Substitutions in a nanobody designed against a GxxExxY protein

The starting design is a 117-residue nanobody modelled against a GxxExxY protein from Lachnospiraceae, possibly a single domain of it.

Target: METISFYDYKEDYYHGFLAGLLKHNKKYVVKSNRESGLGRYDLIMKTHRIRQGKAIIIELKIAENINGLEKGCTRALEKIEKFHYDRALLAEGYTDIAKYGICFYKKECLALKF

Starting nanobody: EVQLVESGGGLVQPGGSLRLSCAASGGSFRDDPVGWFRQAPGKEREFVAAILQIIGLIAYADSVKGRFTISADNSKNTAYLQMNSLKPEDTAVYYCAKSSSPGSFDWGQGTLVTVSS

A model of the two together, with the target as the first chain:
Amino acid sequence: METISFYDYKEDYYHGFLAGLLKHNKKYVVKSNRESGLGRYDLIMKTHRIRQGKAIIIELKIAENINGLEKGCTRALEKIEKFHYDRALLAEGYTDIAKYGICFYKKECLALKF
Amino acid sequence: EVQLVESGGGLVQPGGSLRLSCAASGGSFRDDPVGWFRQAPGKEREFVAAILQIIGLIAYADSVKGRFTISADNSKNTAYLQMNSLKPEDTAVYYCAKSSSPGSFDWGQGTLVTVSS
Repeated sequence: METISFYDYKEDYYHGFLAGLLKHNKKYVVKSNRESGLGRYDLIMKTHRIRQGKAIIIELKIAENINGLEKGCTRALEKIEKFHYDRALLAEGYTDIAKYGICFYKKECLALKF
Repeated sequence: EVQLVESGGGLVQPGGSLRLSCAASGGSFRDDPVGWFRQAPGKEREFVAAILQIIGLIAYADSVKGRFTISADNSKNTAYLQMNSLKPEDTAVYYCAKSSSPGSFDWGQGTLVTVSS
């Protein structure tokens, strides 16, 4: 018998889940918890080849209830922009940078693209 | 402009199955977050399922997990919701949503699913 009410849904759980999921894609190097711009992002994927390569910035939030998923995604995107998380990637030479805000509530989630 | 057209709704008996489709006029189902939502009469819209293929993320509401499957066919620019073991509580208008513009969703017009004896 499984009850999701007993799971620890703290940020470390979701961060580990996402990092593990992202590493299945061998075209990308996955980096986490690095200083960029004015703050620290949660996760980045970037191709090994920089020229004509791609980078993906992911910021996650945890909602306290199901109704908070959209607001959480929006807040995640605002953090990426406010703290300029793409600055280091631009300096490395990446020009194709995608940005996602992902918000979880228990096993449910929503994502918004910037 | 990206337009989304849902289809596949209808009347079905409890325990039955339906497959909903969401065809997009443009954009990328690989790169863009896609979700299914539903709204029953007099209730607020609720989350059903989401997919973001480029990072391999798939999620379901607890009420549909194990019964519904979200997927996408990038060659047809179409997302799907396979709904099995349908219950009267699944009766709703189902909406496809796709995040193609910064910080927002584009929405379809909806397709009605009625689960009744």

The nanobody lies across the target's strand from E108 to K113, with CDR3 at the K113 end and framework residues toward E108. CDR1 meets the target's Y100 and K113, while CDR2 reaches a hydrophobic patch that includes the helix residues L21 and L22. Numbering is sequential along each chain, with no antibody scheme applied.

All structures and binding changes here are computed, with none measured in the lab. Every substitution is in the nanobody, and each mutant is compared with its parent, the best design up to that point.

Q: D31 in CDR1 makes a backbone hydrogen bond to the target's Y100. Would you expect D31G to loosen the nanobody's hold?

A: Yes, the predicted hold loosens, and the parent stays. The mutant has no reliable pose. Glycine can still make backbone bonds, so the cost may lie in a floppier loop or the missing negative charge.

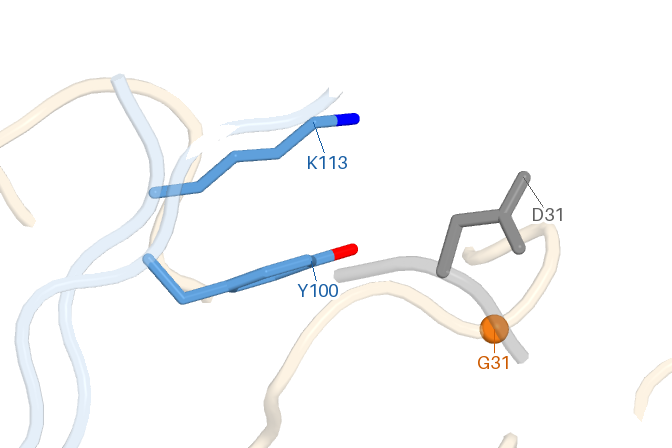
D31G overlaid on the parent's pose near the target's Y100 and K113, with the old side chain gray, the new one orange and target residues blue. Throughout, dashed lines are the polar contacts of just the one model drawn; only those that persist from model to model count as bonds in the text.

Q: D32 in CDR1 forms a salt bridge with the target's K113. How does D32T stack up against the parent?

A: It falls behind in predicted binding and is dropped. Its placement is uncertain, but neutral threonine cannot form a salt bridge, which probably explains the loss.

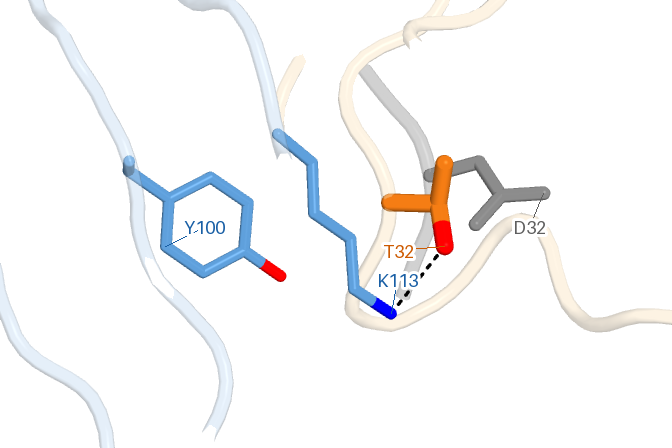
D32T beside the target's Y100 and K113.

Q: D31E lengthens the acidic residue whose backbone bonds to the target's Y100. Is it correct to say that this mutant outperforms the parent?

A: Yes, it is predicted to bind better and becomes the parent. E31 keeps the backbone bond and adds a salt bridge with the target's K54. The extra methylene apparently brings the charge within reach of that lysine.

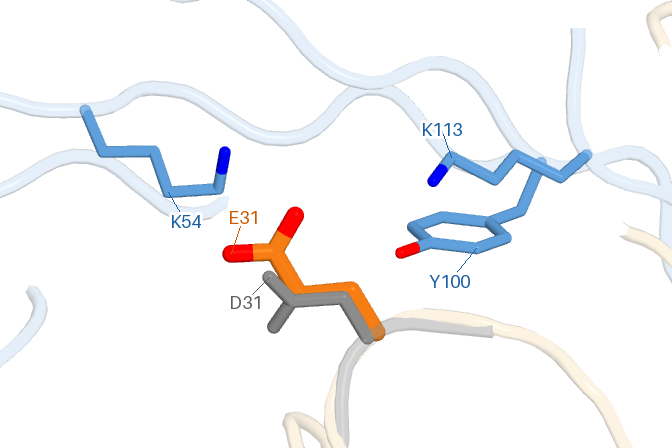
D31E with the target's K54, Y100 and K113.

Q: S104 in CDR3 only grazes the target's L112. If you need a binder at least as good as the parent, does S104V clear that bar?

A: No, its predicted binding falls short, and serine stays. Valine also just brushes L112, so the contacts do not explain the loss. Its branched side chain may restrict the loop's shape.

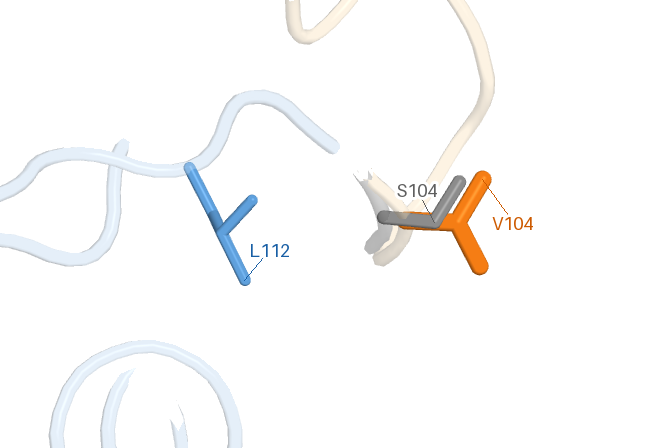
S104V next to the target's L112.

Q: L57 in CDR2 rests against the target's L21, I102 and C109. How would you characterise the outcome of L57I?

A: Predicted binding is impaired, so leucine stays. No dependable pose emerges. Isoleucine is just as large and similarly hydrophobic but branches closer to the backbone, suggesting that shape matters in this patch.

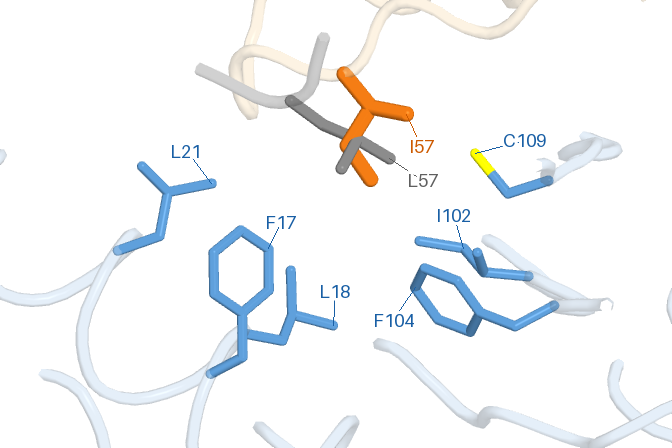
L57I among target residues including L21, I102 and C109.

Q: L57K puts lysine in place of the leucine touching the target's L21, I102 and C109. Would you expect it to loosen the hold?

A: Yes, the predicted hold loosens greatly, and the mutant is discarded. It cannot be placed with confidence. Burying a charge among nonpolar side chains is costly and is a likely cause.

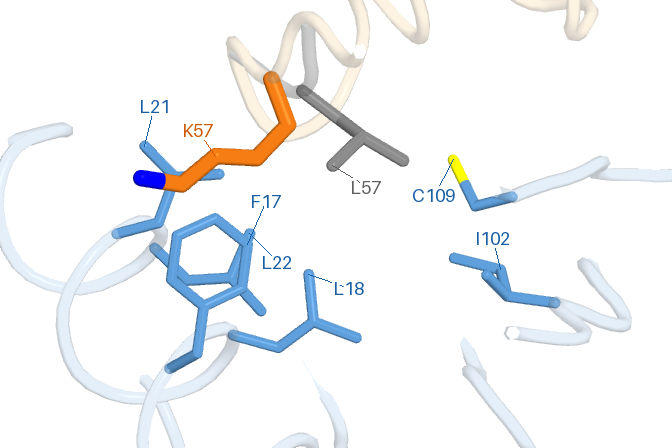
L57K overlaid on the parent's pose, near the target's L21, I102 and C109.

Q: S99 in CDR3 sits against the target's L112 and hydrogen-bonds to the backbone of K113. How does S99V compare with the parent?

A: It is far behind in predicted binding and is not kept. The pose is unresolved. Valine lacks serine's hydroxyl and adds bulk, so it probably forfeits the hydrogen bond while crowding the strand.

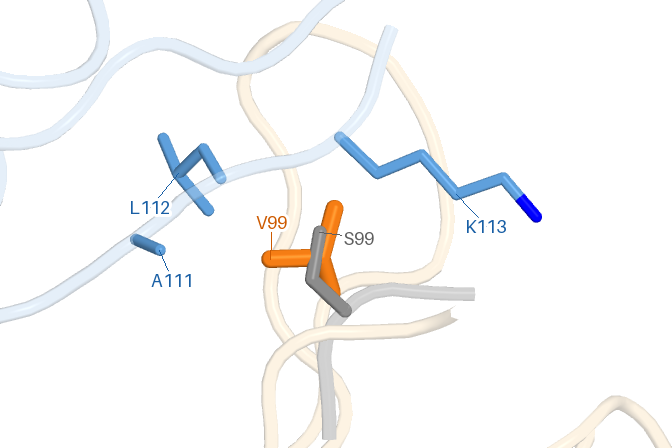
S99V overlaid on the parent's pose, beside the target's A111, L112 and K113.

Q: S104G removes the CDR3 side chain that lightly touches the target's L112. Is it fair to say that this mutant outperforms the parent?

A: Yes, it does better in the prediction and becomes the parent, carrying E31 with it. G104 still only grazes L112, but the nanobody's E31 gains a salt bridge with the target's K113, and its F105 now meets the target's E70. Glycine may let the loop settle in a way that serine and valine do not.

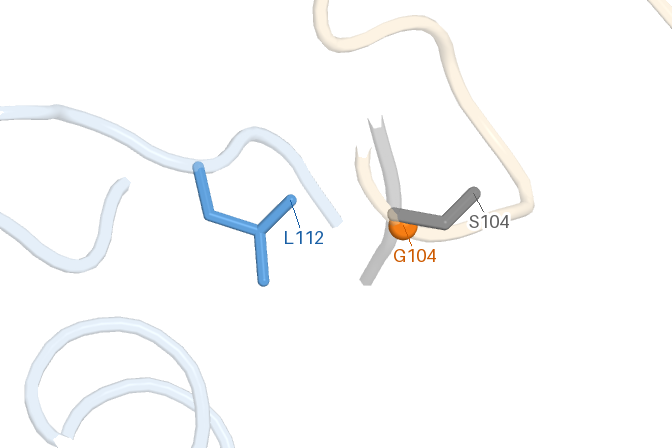
S104G next to the target's L112.

Q: S99R replaces the serine that contacts the target's L112 and bonds to the K113 backbone. Does it at least match the parent?

A: No, predicted binding falls far short, and serine stays. There is no trustworthy pose. Arginine can donate hydrogen bonds, but is probably much too long to make this one.

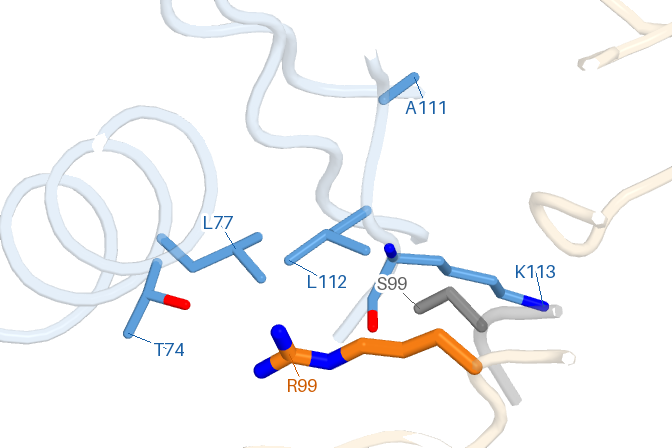
S99R with target residues including L77, L112 and K113.

Q: S99V comes up again, now with G104 in the parent and S99 still against the target's L112 and K113 backbone. How would you describe the outcome?

A: Predicted binding is again severely impaired, and the parent stands. The pose remains uncertain, so any freedom from the nearby glycine seems unable to make up for losing serine.

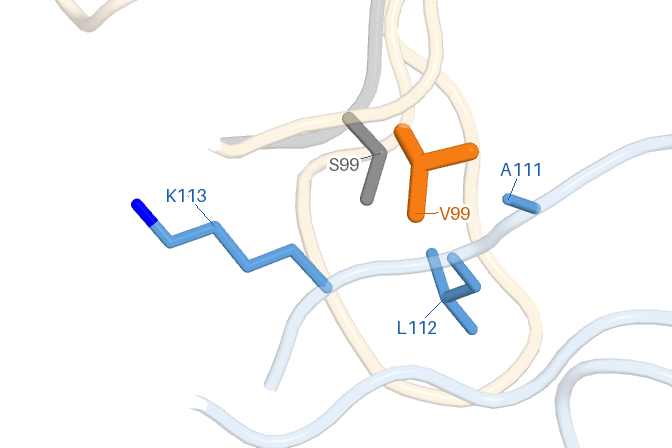
S99V overlaid on the parent's pose, with the target's A111, L112 and K113.

Q: L52 in CDR2 leans on the target's Y100. Would you expect L52F to loosen the hold?

A: Yes, the modelled hold is much looser, so leucine stays. No reliable pose is found. Aromatic rings can pair well with tyrosine, but this site may lack room for one.

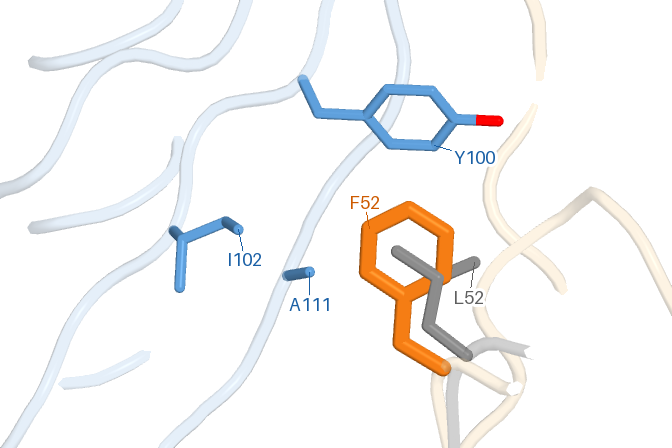
L52F near the target's Y100, I102 and A111.

Q: S99W puts tryptophan where serine meets the target's L112 and the K113 backbone. How does it stack up against the parent?

A: It trails far behind in predicted binding and is dropped, with no convincing placement. Branched, charged and aromatic replacements all fare badly, which points to a tight space suited to a small hydrogen-bonding residue.

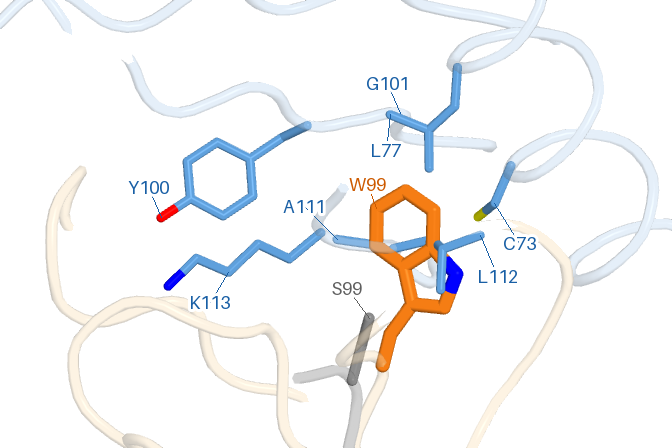
S99W overlaid on the parent's pose, among target residues including A111, L112 and K113.

Q: F105 in CDR3 lies against the target's E70, L110, A111 and L112. Is it correct that F105W outperforms the parent?

A: No, it is predicted to underperform and is set aside. W105 keeps only the L112 contact, suggesting that the larger ring fits poorly. The nanobody's R30 is no longer close to the target's like-charged K27, but any benefit is not enough.

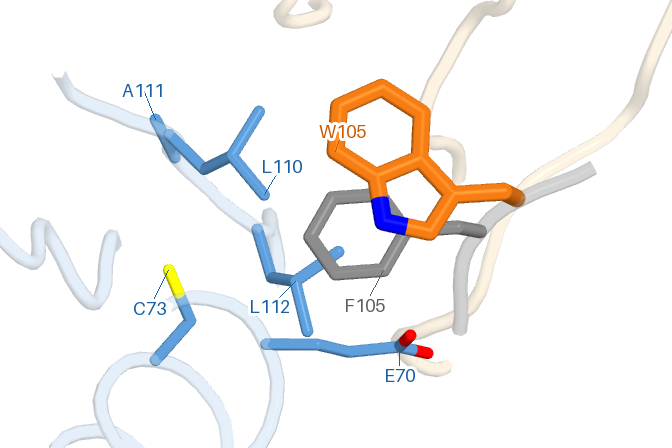
F105W with target residues including E70, L110 and L112.

Q: L52Y gives the CDR2 position touching the target's Y100 a tyrosine of its own. Is this mutant at least as good as the parent?

A: No, it falls well short in predicted binding and is not kept. Its pose is undetermined. The hydroxyl offers no rescue over phenylalanine, consistent with the ring being the obstacle.

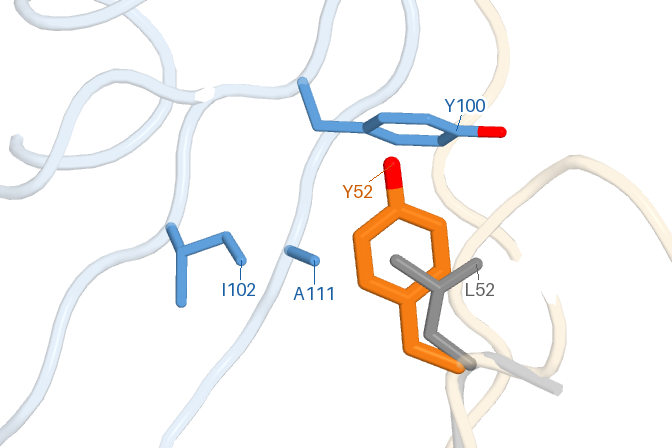
L52Y overlaid on the parent's pose, near the target's Y100, I102 and A111.

Q: F105R swaps the ring touching the target's E70, L110, A111 and L112 for arginine. How would you characterise the outcome?

A: Predicted binding improves, and R105 joins E31 and G104 in the new parent. It forms a salt bridge with E70 while still resting on L110 and L112. Arginine probably suits this mixed surface because its flexible stem covers the leucines while its tip pairs with the acid, which neither aromatic residue can do.

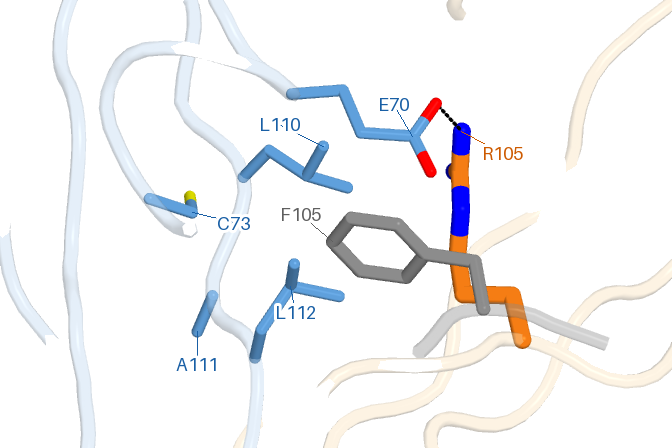
F105R beside the target's E70, L110 and L112.

Q: L52W installs tryptophan where leucine contacts the target's Y100. Would you expect the hold to loosen?

A: Yes, it is predicted to loosen sharply, and the parent stays. This mutant also lacks a credible pose. With all three aromatics faring badly, crowding is the simplest inference.

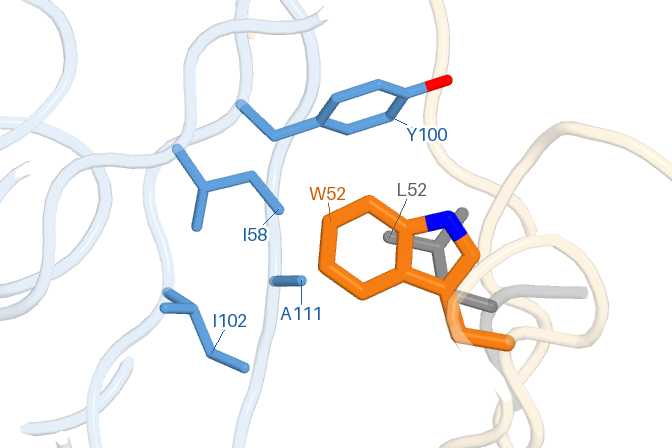
L52W with the target's I58, Y100, I102 and A111.

Q: L57Y replaces the leucine nestled against the target's L21, I102 and C109. How does it compare with the parent?

A: It is far behind in predicted binding and is discarded. Y57 keeps C109 and reaches the target's F104, but loses L21 and I102. The nanobody's D62 gains contact with the target's K107, while its G103 loses a backbone hydrogen bond to the target's K113. The ring seems to fit poorly and shift the nanobody enough to disturb CDR3.

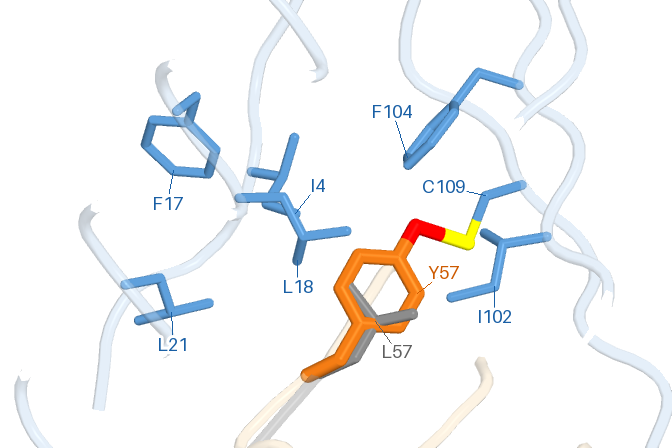
L57Y among target residues including L21, I102, F104 and C109.

Q: P33 in CDR1 touches the target's Y100, A111, L112 and K113. Is it correct to say that P33G outperforms the parent?

A: No, it is predicted to do much worse, so proline stays. No firm pose results. Glycine removes both a well-surrounded ring and a restraint on the backbone, and either loss could be responsible.

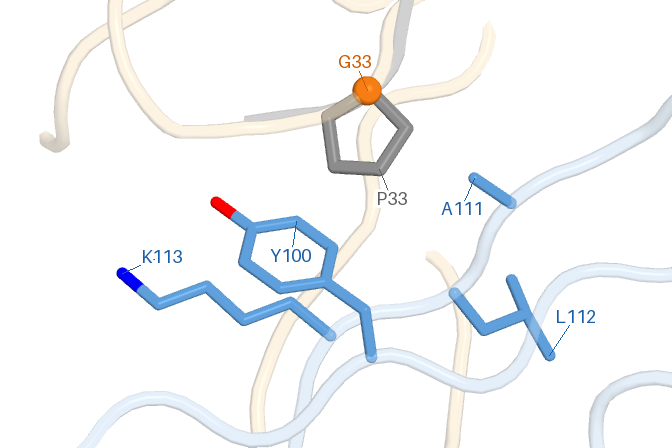
P33G with the target's Y100, A111, L112 and K113.

Q: P102 in CDR3 makes only glancing contact with the target's K113 and F114 in the current parent. Does P102G at least match that parent?

A: Yes, it surpasses it in predicted binding and is carried forward. G102 touches the same residues just as lightly, and the nanobody's S101 loses a hydrogen bond to the backbone of the target's F114. The contacts do not explain the gain, though added flexibility may ease the loop's fit.

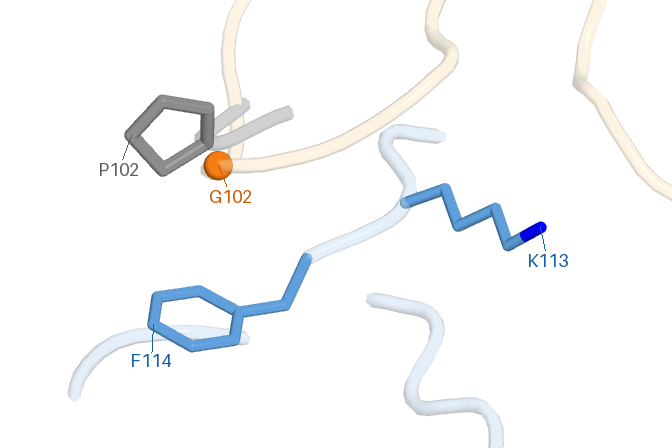
P102G beside the target's K113 and F114.

The best design overall combines D31E, P102G, S104G and F105R. It is predicted to bind far better than the start, with a confidently modelled interface in which R105 also hydrogen-bonds to the backbone of the target's A111.

Final nanobody: EVQLVESGGGLVQPGGSLRLSCAASGGSFREDPVGWFRQAPGKEREFVAAILQIIGLIAYADSVKGRFTISADNSKNTAYLQMNSLKPEDTAVYYCAKSSSGGGRDWGQGTLVTVSS

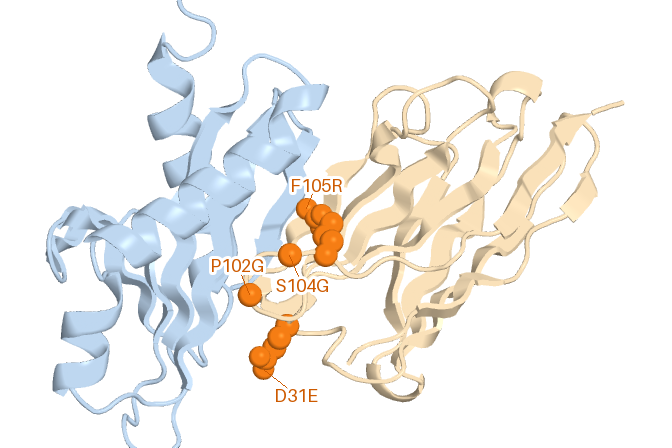
The whole final complex, with the target pale blue, the nanobody pale orange and side chains that differ from the start as orange spheres.

The predictions favor a binder that fits closely along the target's strand from L110 to K113 and against Y100. On the nanobody, that means proline at 33 and a small, hydrogen-bonding serine at 99, with G103 also bonding to the target's K113 backbone. Leucine is preferred at 52, against the target's Y100, and at 57, in the patch formed by the target's F17, L21, I102 and C109. The nanobody's F37, F47, I54 and I55 add hydrophobic contacts, though no mutant tests them.

Around this core, the predictions favor complementary charges: glutamate at 31 for the target's K54 and K113, aspartate at 32 for K113, and arginine at 105 for E70. Glycine is favored at the lightly touching CDR3 positions 102 and 104, but not at 31 or 33 in CDR1. The predictions argue against aromatics at 52, larger side chains at 99, isoleucine, lysine or tyrosine at 57, threonine at 32, valine at 104 and tryptophan at 105.